Interviewer: What chemical problem does this site pose?

Designer: The target is NrdI, a class Ib ribonucleoside-diphosphate reductase assembly flavoprotein. The site, mostly loops, mixes acidic and basic side chains with hydrophobic ones, so an antibody Fv must match charges while covering nonpolar surface. All structures and binding outcomes here are computed predictions, not measurements.

Interviewer: The target sequence is: MLIVYASRTGNVGLFARRLPYPTLKLTTELRVDEPYILVTYTDKIGEVPAKTRAFLTHNNEYLRGVAASGNRNFGPAYALAADQISNQYGVPIVCKFELAGTPTDIQKFTEGVSALVTNV

The starting Fv is: VH: EVQLVESGGGLVKPGGSLRLSCAASGFTVSSSSMHWVRQAPGKGLEWVSSIGRISGSTYYADSVKGRFTISRDNSGNSLFLQMNSLRVEDTAVYYCARNYRPPGLTGSWLSLANWGQGTLVTVSS VL: QSVLTQTPSASGTPGQRVTISCSGSRSLIGGGYVYWFQQFPGAAPQLLIYRNNNRPSGVPARFSGSKSDTSASLAISGLRSEDEAHYYCAASDRITVNGVFGGGTKVTVL

Co-folded model of the target and the binder:
Amino acid sequence: MLIVYASRTGNVGLFARRLPYPTLKLTTELRVDEPYILVTYTDKIGEVPAKTRAFLTHNNEYLRGVAASGNRNFGPAYALAADQISNQYGVPIVCKFELAGTPTDIQKFTEGVSALVTNV
Amino acid sequence: EVQLVESGGGLVKPGGSLRLSCAASGFTVSSSSMHWVRQAPGKGLEWVSSIGRISGSTYYADSVKGRFTISRDNSGNSLFLQMNSLRVEDTAVYYCARNYRPPGLTGSWLSLANWGQGTLVTVSS
Amino acid sequence: QSVLTQTPSASGTPGQRVTISCSGSRSLIGGGYVYWFQQFPGAAPQLLIYRNNNRPSGVPARFSGSKSDTSASLAISGLRSEDEAHYYCAASDRITVNGVFGGGTKVTVL
């Protein structure tokens, strides 16, 4: 499973480097023609980053799931980029995390991806 | 000119193994998502397996999962299908196919614009 | 158990319009993309329509695709004798990635 990630401060990049999957940094010019999971940050208060929105305009066919970083201090707006993408494209939320994520967040992500590629 | 040439088909007993090869020319095999599709004699098409262009991640139909392995050799510009624990229902012509991706456009998982001629696998006692 | 169902045959005379149907679930058709392949006897399939209604370079404009929530159609306008072939619809399950082909439709030119 390919992981495509968007990172502003480097935190999502650090999260992605710990994953046991091939990873690729998002650009607006990138075109993906195989199944992938998106890992994005949440911009401002609960917004999908403009770069992530632009990418998804051209690449949503192969999107299979989404994870997002956020800040728990935003309460209901915590990692809302994942919720917005999930609702717009009909894909599951695999994981929400803060900063670069914990070992538990990595395990939750890996288990979520495994559930997507199995028939159970 | 893009060409795909399958080989390695033949007659095998149930429970046996075969390795199919697909030699690619006119493009680099790593530049496209690659697929195996089969067709039982007198029947329709069935997707078997895929390998992703970017990641090299592999995907399988439920009917072959755990028995078949797709791989590619970028230096030899070839695609392979290792078939183990073969069953009578695996009898088919096996095609390799290339995902078409026009420059500047997003490819599509089943945009299979280039096909080989196929290689016949017969599983019979 | 994702399934695409096609009528087994269709026919027409030269110059007529022939329509081939493909039925399936909303997750296969309405929520996804439909593809069409043409296969002549003894030959490999060829891509005819991708992403519902797009023609690859070299495919004549008389071939067109359309879809609704649970059905997709291939139309052949101005039918020609060289259009006699088997036609397959295909879709990918958005969640499992599994490719699904219809059973095929044989088009006969009378």

Numbering runs sequentially along each chain, and residues without a heavy-chain or light-chain label are the target's. What about heavy-chain Ile54Leu with light-chain Gly32Asn and Tyr33Ser?

Designer: The isoleucine, in CDR-H2, packs against Leu2, Leu24, Val32 and Glu34. In CDR-L1, the glycine has no steady contact and the tyrosine rests on Glu61. Predicted binding is improved, and this becomes the working design. Leucine keeps those contacts, asparagine grazes Glu61 and Arg64, and serine hydrogen-bonds to Glu61 through backbone and side chain. That may offset three other polar links lost at Glu61, but no single edit can take the credit.

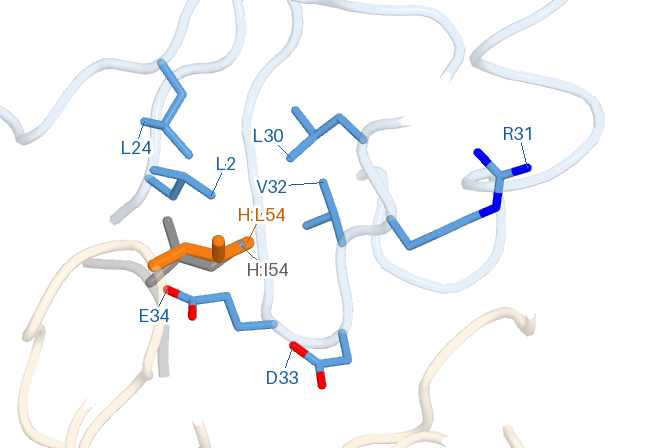
Heavy-chain Ile54Leu near Leu2, Leu24, Val32 and Glu34, with the old side chain gray, the new one orange and target residues blue. The close-ups each come from a single predicted structure, whose polar contacts are dashed; the description keeps to bonds found in a majority of the models.

Interviewer: And heavy-chain Gly52Met?

Designer: This CDR-H2 glycine only brushes Glu34. The edit is predicted to be tolerated, without gain, and is not kept. Methionine packs against Glu34, but heavy-chain Arg53 and Trp109 lose contacts there, suggesting an even trade.

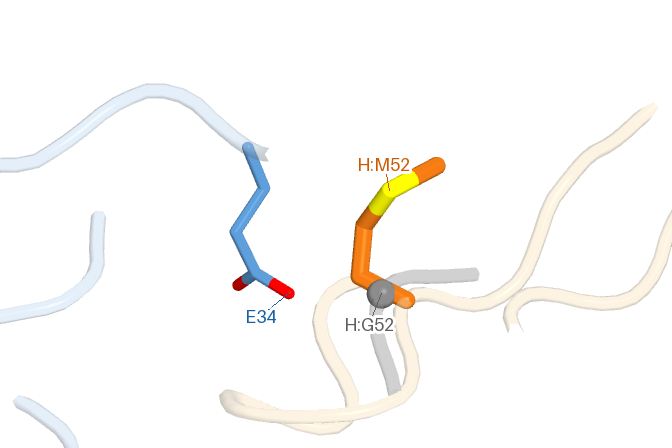
Heavy-chain Gly52Met beside Glu34.

Interviewer: What happens with heavy-chain Ser55Pro and Thr106Arg?

Designer: The serine sits against Leu2 and Pro22 and hydrogen-bonds to Glu34 through backbone and side chain. The CDR-H3 threonine skims Arg31 and His58. The pair is predicted to be severely damaging, and the complex is too uncertain to read new contacts from. Proline lacks both an amide hydrogen and a hydroxyl, and arginine might repel Arg31, so either could be responsible.

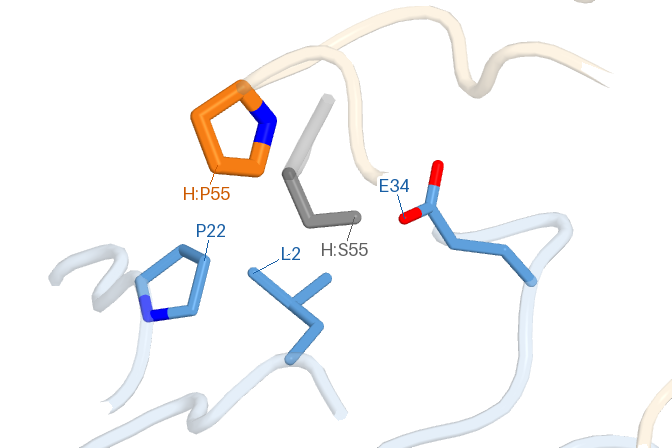
Heavy-chain Ser55Pro with Leu2, Pro22 and Glu34.

Interviewer: Suppose heavy-chain Gly52Met comes with light-chain Val97Asp?

Designer: The glycine grazes Glu34, and the CDR-L3 valine lies against Pro35. This variant is predicted to be advantageous, and both edits join the working design. Methionine again covers Glu34, while aspartate keeps the Pro35 contact and adds a salt bridge to Arg64. Since methionine alone is neutral, that charge pairing probably supplies the gain.

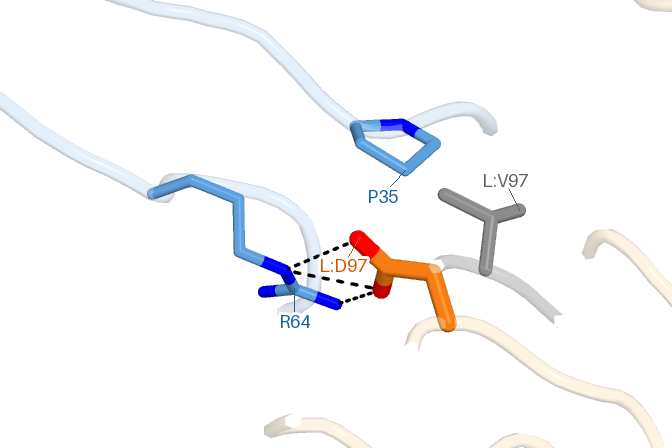
Light-chain Val97Asp with Pro35 and Arg64.

Interviewer: How about heavy-chain Ser32Asp, Met52Gly and Leu54Ile?

Designer: The CDR-H1 serine has no steady partner, methionine covers Glu34, and leucine fills the patch around Leu2 and Leu24. Predicted binding is sharply reduced, so the working design stands. Aspartate finds no partner, glycine gives up the packing, and isoleucine misses Val32. Heavy-chain Thr106 also loses a hydrogen bond to His58. Several losses may add up, though none is isolated.

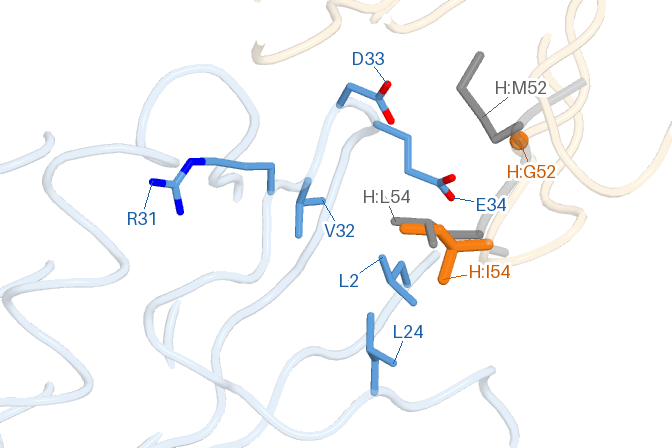
Heavy-chain Leu54Ile and Met52Gly near Leu2, Leu24, Val32 and Glu34.

Interviewer: And heavy-chain Arg101Tyr with light-chain Ser92Arg and Ile95Gly?

Designer: The CDR-H3 arginine lightly touches Arg31. In CDR-L3, serine brushes Tyr62 and isoleucine has no lasting contact. Together the edits are predicted to be damaging and are dropped. Tyrosine packs and hydrogen-bonds at Asp33, the new arginine leans on Tyr62, and glycine grazes Val120. However, light-chain Arg94 loses its backbone hydrogen bond to Arg64, so CDR-L3 may be disturbed.

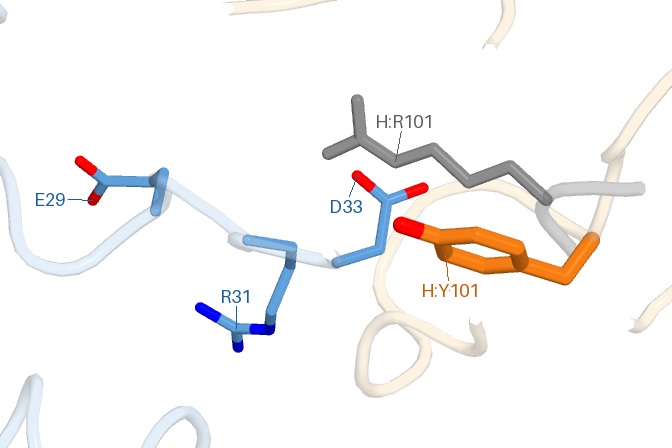
Heavy-chain Arg101Tyr with Glu29, Arg31 and Asp33.

Interviewer: What does heavy-chain Leu105Glu do?

Designer: This CDR-H3 leucine makes only glancing contact with Arg31. Predicted binding is improved, and the working design takes the edit. Glutamate is just as peripheral, but heavy-chain Arg101 gains a salt bridge to Asp33 and heavy-chain Gly104 a backbone hydrogen bond to Arg31, while heavy-chain Thr106 releases His58. The benefit seems indirect, perhaps from the loop settling differently.

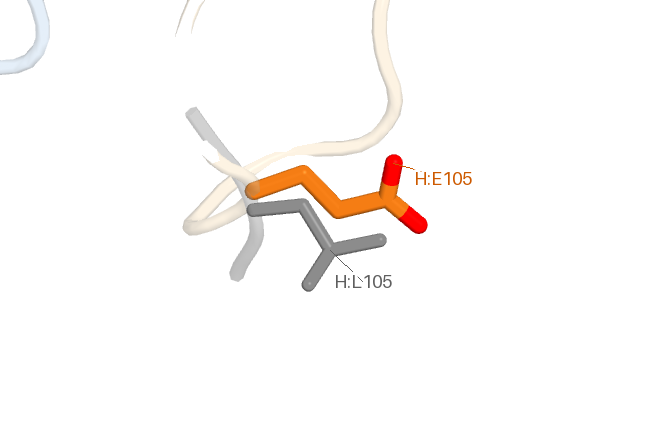
Heavy-chain Leu105Glu, with no target residue close enough to draw.

Interviewer: And light-chain Gly31Leu?

Designer: That CDR-L1 glycine skims Glu61. Predicted binding is unchanged, so glycine stays. Leucine hardly reaches Glu61 either, and light-chain Arg94 loses hydrogen bonds to the Glu61 and Tyr89 backbones at little apparent cost.

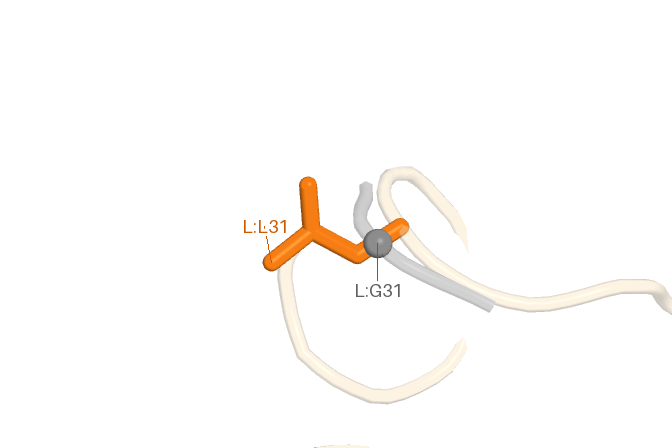
Light-chain Gly31Leu, with no target residue near enough to show.

Interviewer: What about heavy-chain Leu54Phe?

Designer: Leucine contacts Leu2, Leu24, Val32 and Glu34. The ring is predicted to be tolerated, but no better, and leucine remains. Phenylalanine keeps all but Val32, while heavy-chain Arg53 loses its links to Arg31 and Asp33. The larger hydrophobic surface may compensate.

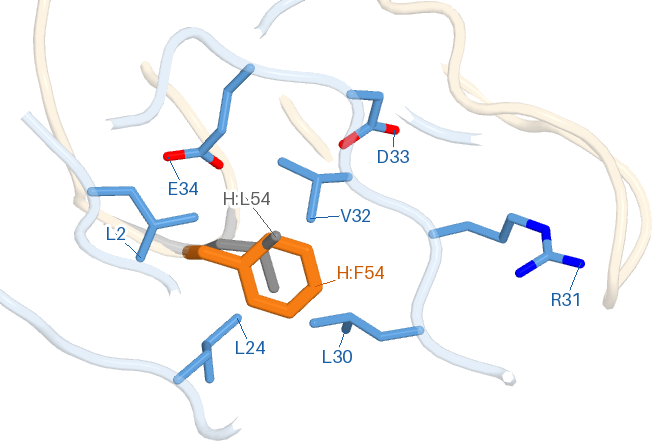
Heavy-chain Leu54Phe among Leu2, Leu24, Val32 and Glu34.

Interviewer: And heavy-chain Leu54Lys with light-chain Ser92Pro?

Designer: Leucine occupies that same patch, and serine just touches Tyr62. Predicted binding is reduced, and neither edit is kept. Lysine retains the packing except at Val32, and proline brushes Glu61. Heavy-chain Arg53, Ser55 and Asn99 each lose a contact. A charge among leucines is plausibly costly, though proline could also strain CDR-L3.

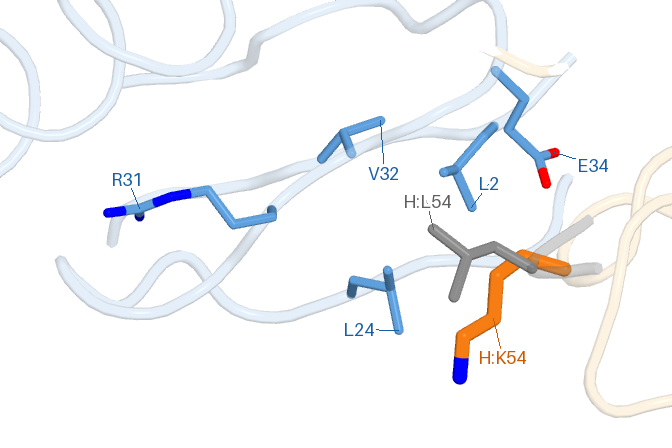
Heavy-chain Leu54Lys near Leu2, Leu24, Val32 and Glu34.

Interviewer: How do heavy-chain Arg53Trp and Gly107Phe fare?

Designer: The arginine forms a salt bridge with Asp33 and hydrogen bonds with Arg31 and Glu34. The CDR-H3 glycine lies lightly against Val32, Asp33, His58, Glu61 and Tyr62. This variant is predicted to be heavily damaging and is set aside. Tryptophan only grazes Asp33 and Glu34, while phenylalanine presses on Asp33, which also loses heavy-chain Asn99 and Arg101. Covering a carboxylate while removing its polar partners likely explains the cost.

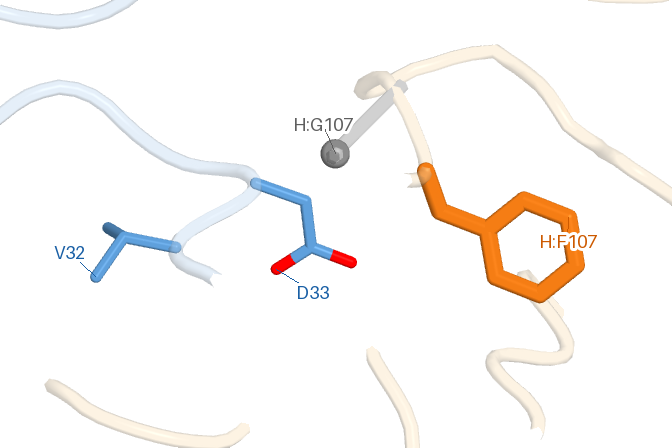
Heavy-chain Gly107Phe against Val32 and Asp33.

Interviewer: And heavy-chain Thr106Ser?

Designer: Threonine makes faint contact with Arg31 and His58. The edit is predicted to be neutral and is not adopted. Serine hydrogen-bonds to the His58 backbone, perhaps merely replacing a bond to water.

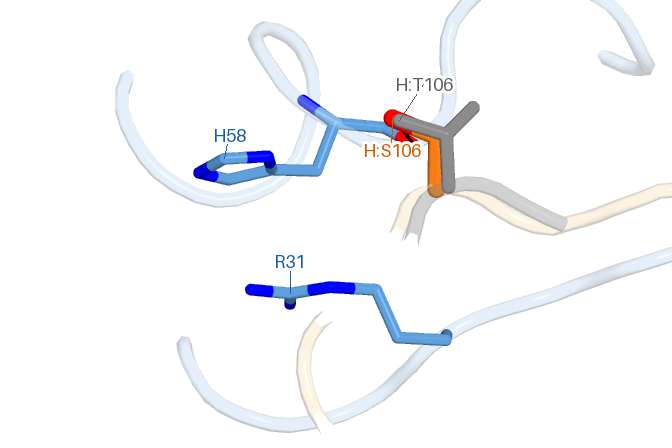
Heavy-chain Thr106Ser with Arg31 and His58.

Interviewer: What of heavy-chain Ser108Ala?

Designer: This CDR-H3 serine brushes Asp33 and Tyr62. Predicted binding holds steady, as does the working design. Alanine touches the same pair, and although heavy-chain Arg53 and Asn99 each lose a hydrogen bond, the hydroxyl seems dispensable.

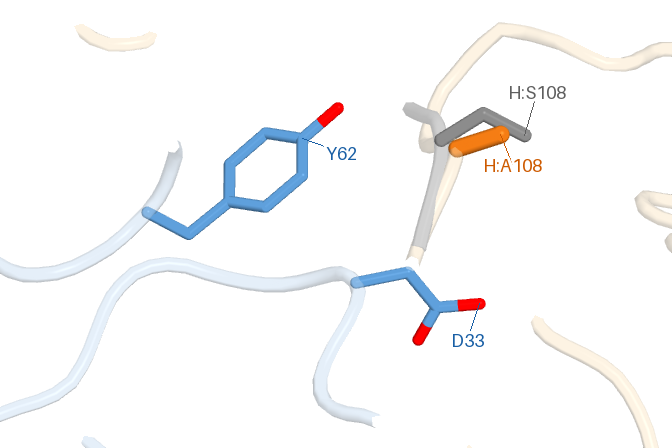
Heavy-chain Ser108Ala with Asp33 and Tyr62.

Interviewer: And heavy-chain Val29Phe and Leu54Ile with light-chain Ser33Tyr?

Designer: The CDR-H1 valine has no steady contact, leucine sits in the hydrophobic patch, and serine hydrogen-bonds to Glu61. Predicted binding is greatly reduced, so none is carried forward. Phenylalanine gains no contact, isoleucine misses Val32, and tyrosine swaps the Glu61 hydrogen bonds for packing. Those bonds may matter, but blame cannot be divided. Losing Val32 is unlikely to explain it alone, since heavy-chain Phe54 loses it without penalty.

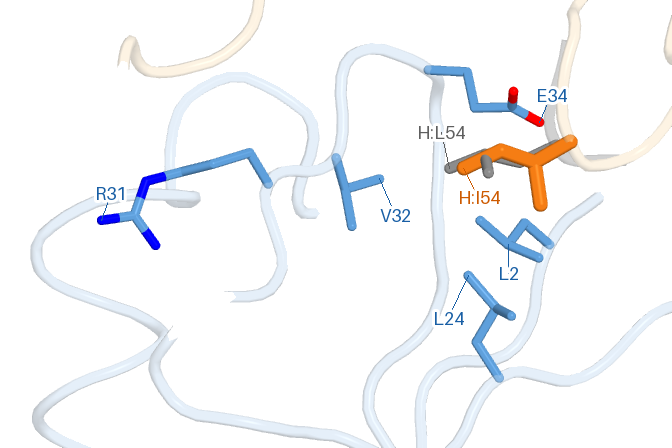
Heavy-chain Leu54Ile near Leu2, Leu24, Val32 and Glu34.

Interviewer: What about heavy-chain Met52Phe, Glu105Gln and Thr106Ser?

Designer: Methionine rests on Glu34, glutamate skims Arg31, and threonine skims Arg31 and His58. The combination is predicted to be tolerated, with no advantage, and is not kept. Phenylalanine covers Glu34 and Pro35, apparently taking Pro35 from heavy-chain Tyr59. Glutamine stays peripheral, and serine bonds to the His58 backbone. The glutamate's charge may therefore be inessential, unless the other edits mask its loss.

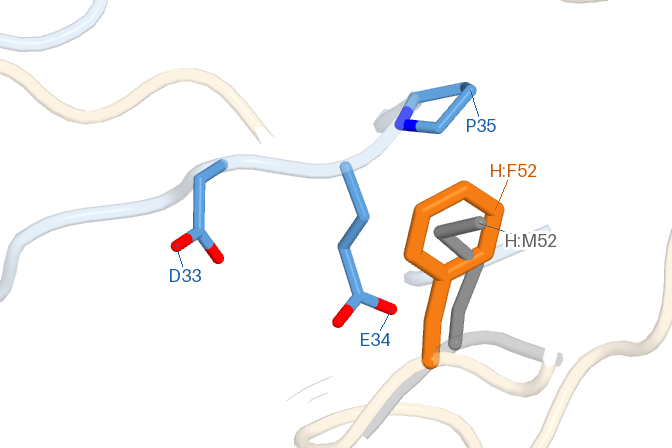
Heavy-chain Met52Phe with Asp33, Glu34 and Pro35.

Interviewer: Which design is best overall?

Designer: The working design, with heavy-chain Gly52Met, Ile54Leu and Leu105Glu and light-chain Gly32Asn, Tyr33Ser and Val97Asp. Its predicted binding is greatly improved over the start, and its interface is confidently modelled.

Its sequence is: VH: EVQLVESGGGLVKPGGSLRLSCAASGFTVSSSSMHWVRQAPGKGLEWVSSIMRLSGSTYYADSVKGRFTISRDNSGNSLFLQMNSLRVEDTAVYYCARNYRPPGETGSWLSLANWGQGTLVTVSS VL: QSVLTQTPSASGTPGQRVTISCSGSRSLIGGNSVYWFQQFPGAAPQLLIYRNNNRPSGVPARFSGSKSDTSASLAISGLRSEDEAHYYCAASDRITDNGVFGGGTKVTVL

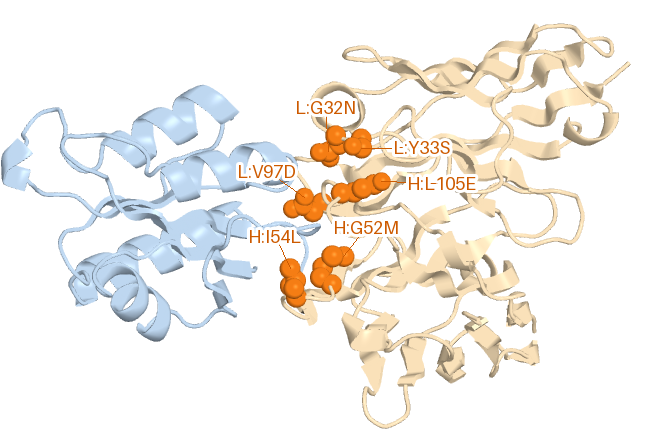
The whole final complex, with the target pale blue, the binder pale orange and side chains that differ from the start as orange spheres.

Interviewer: So what does this target want from a binder?

Designer: The predictions favor a hydrophobic side chain, leucine or phenylalanine, at heavy-chain 54 against Leu2 and Leu24. They favor polar partners for the charges: heavy-chain Arg53, Asn99 and Arg101 at Asp33, heavy-chain Ser55 at Glu34, light-chain Ser33 at Glu61 and light-chain Asp97 at Arg64. Heavy-chain Trp109 covers Pro35 and Tyr62, and heavy-chain 105 does better with glutamate than leucine.

The things to avoid are inferred from combined edits, so they are less certain: lysine at heavy-chain 54, a return to isoleucine there, proline at heavy-chain 55, and bulky rings at heavy-chain 53 and 107 that crowd Asp33 and strip away its partners.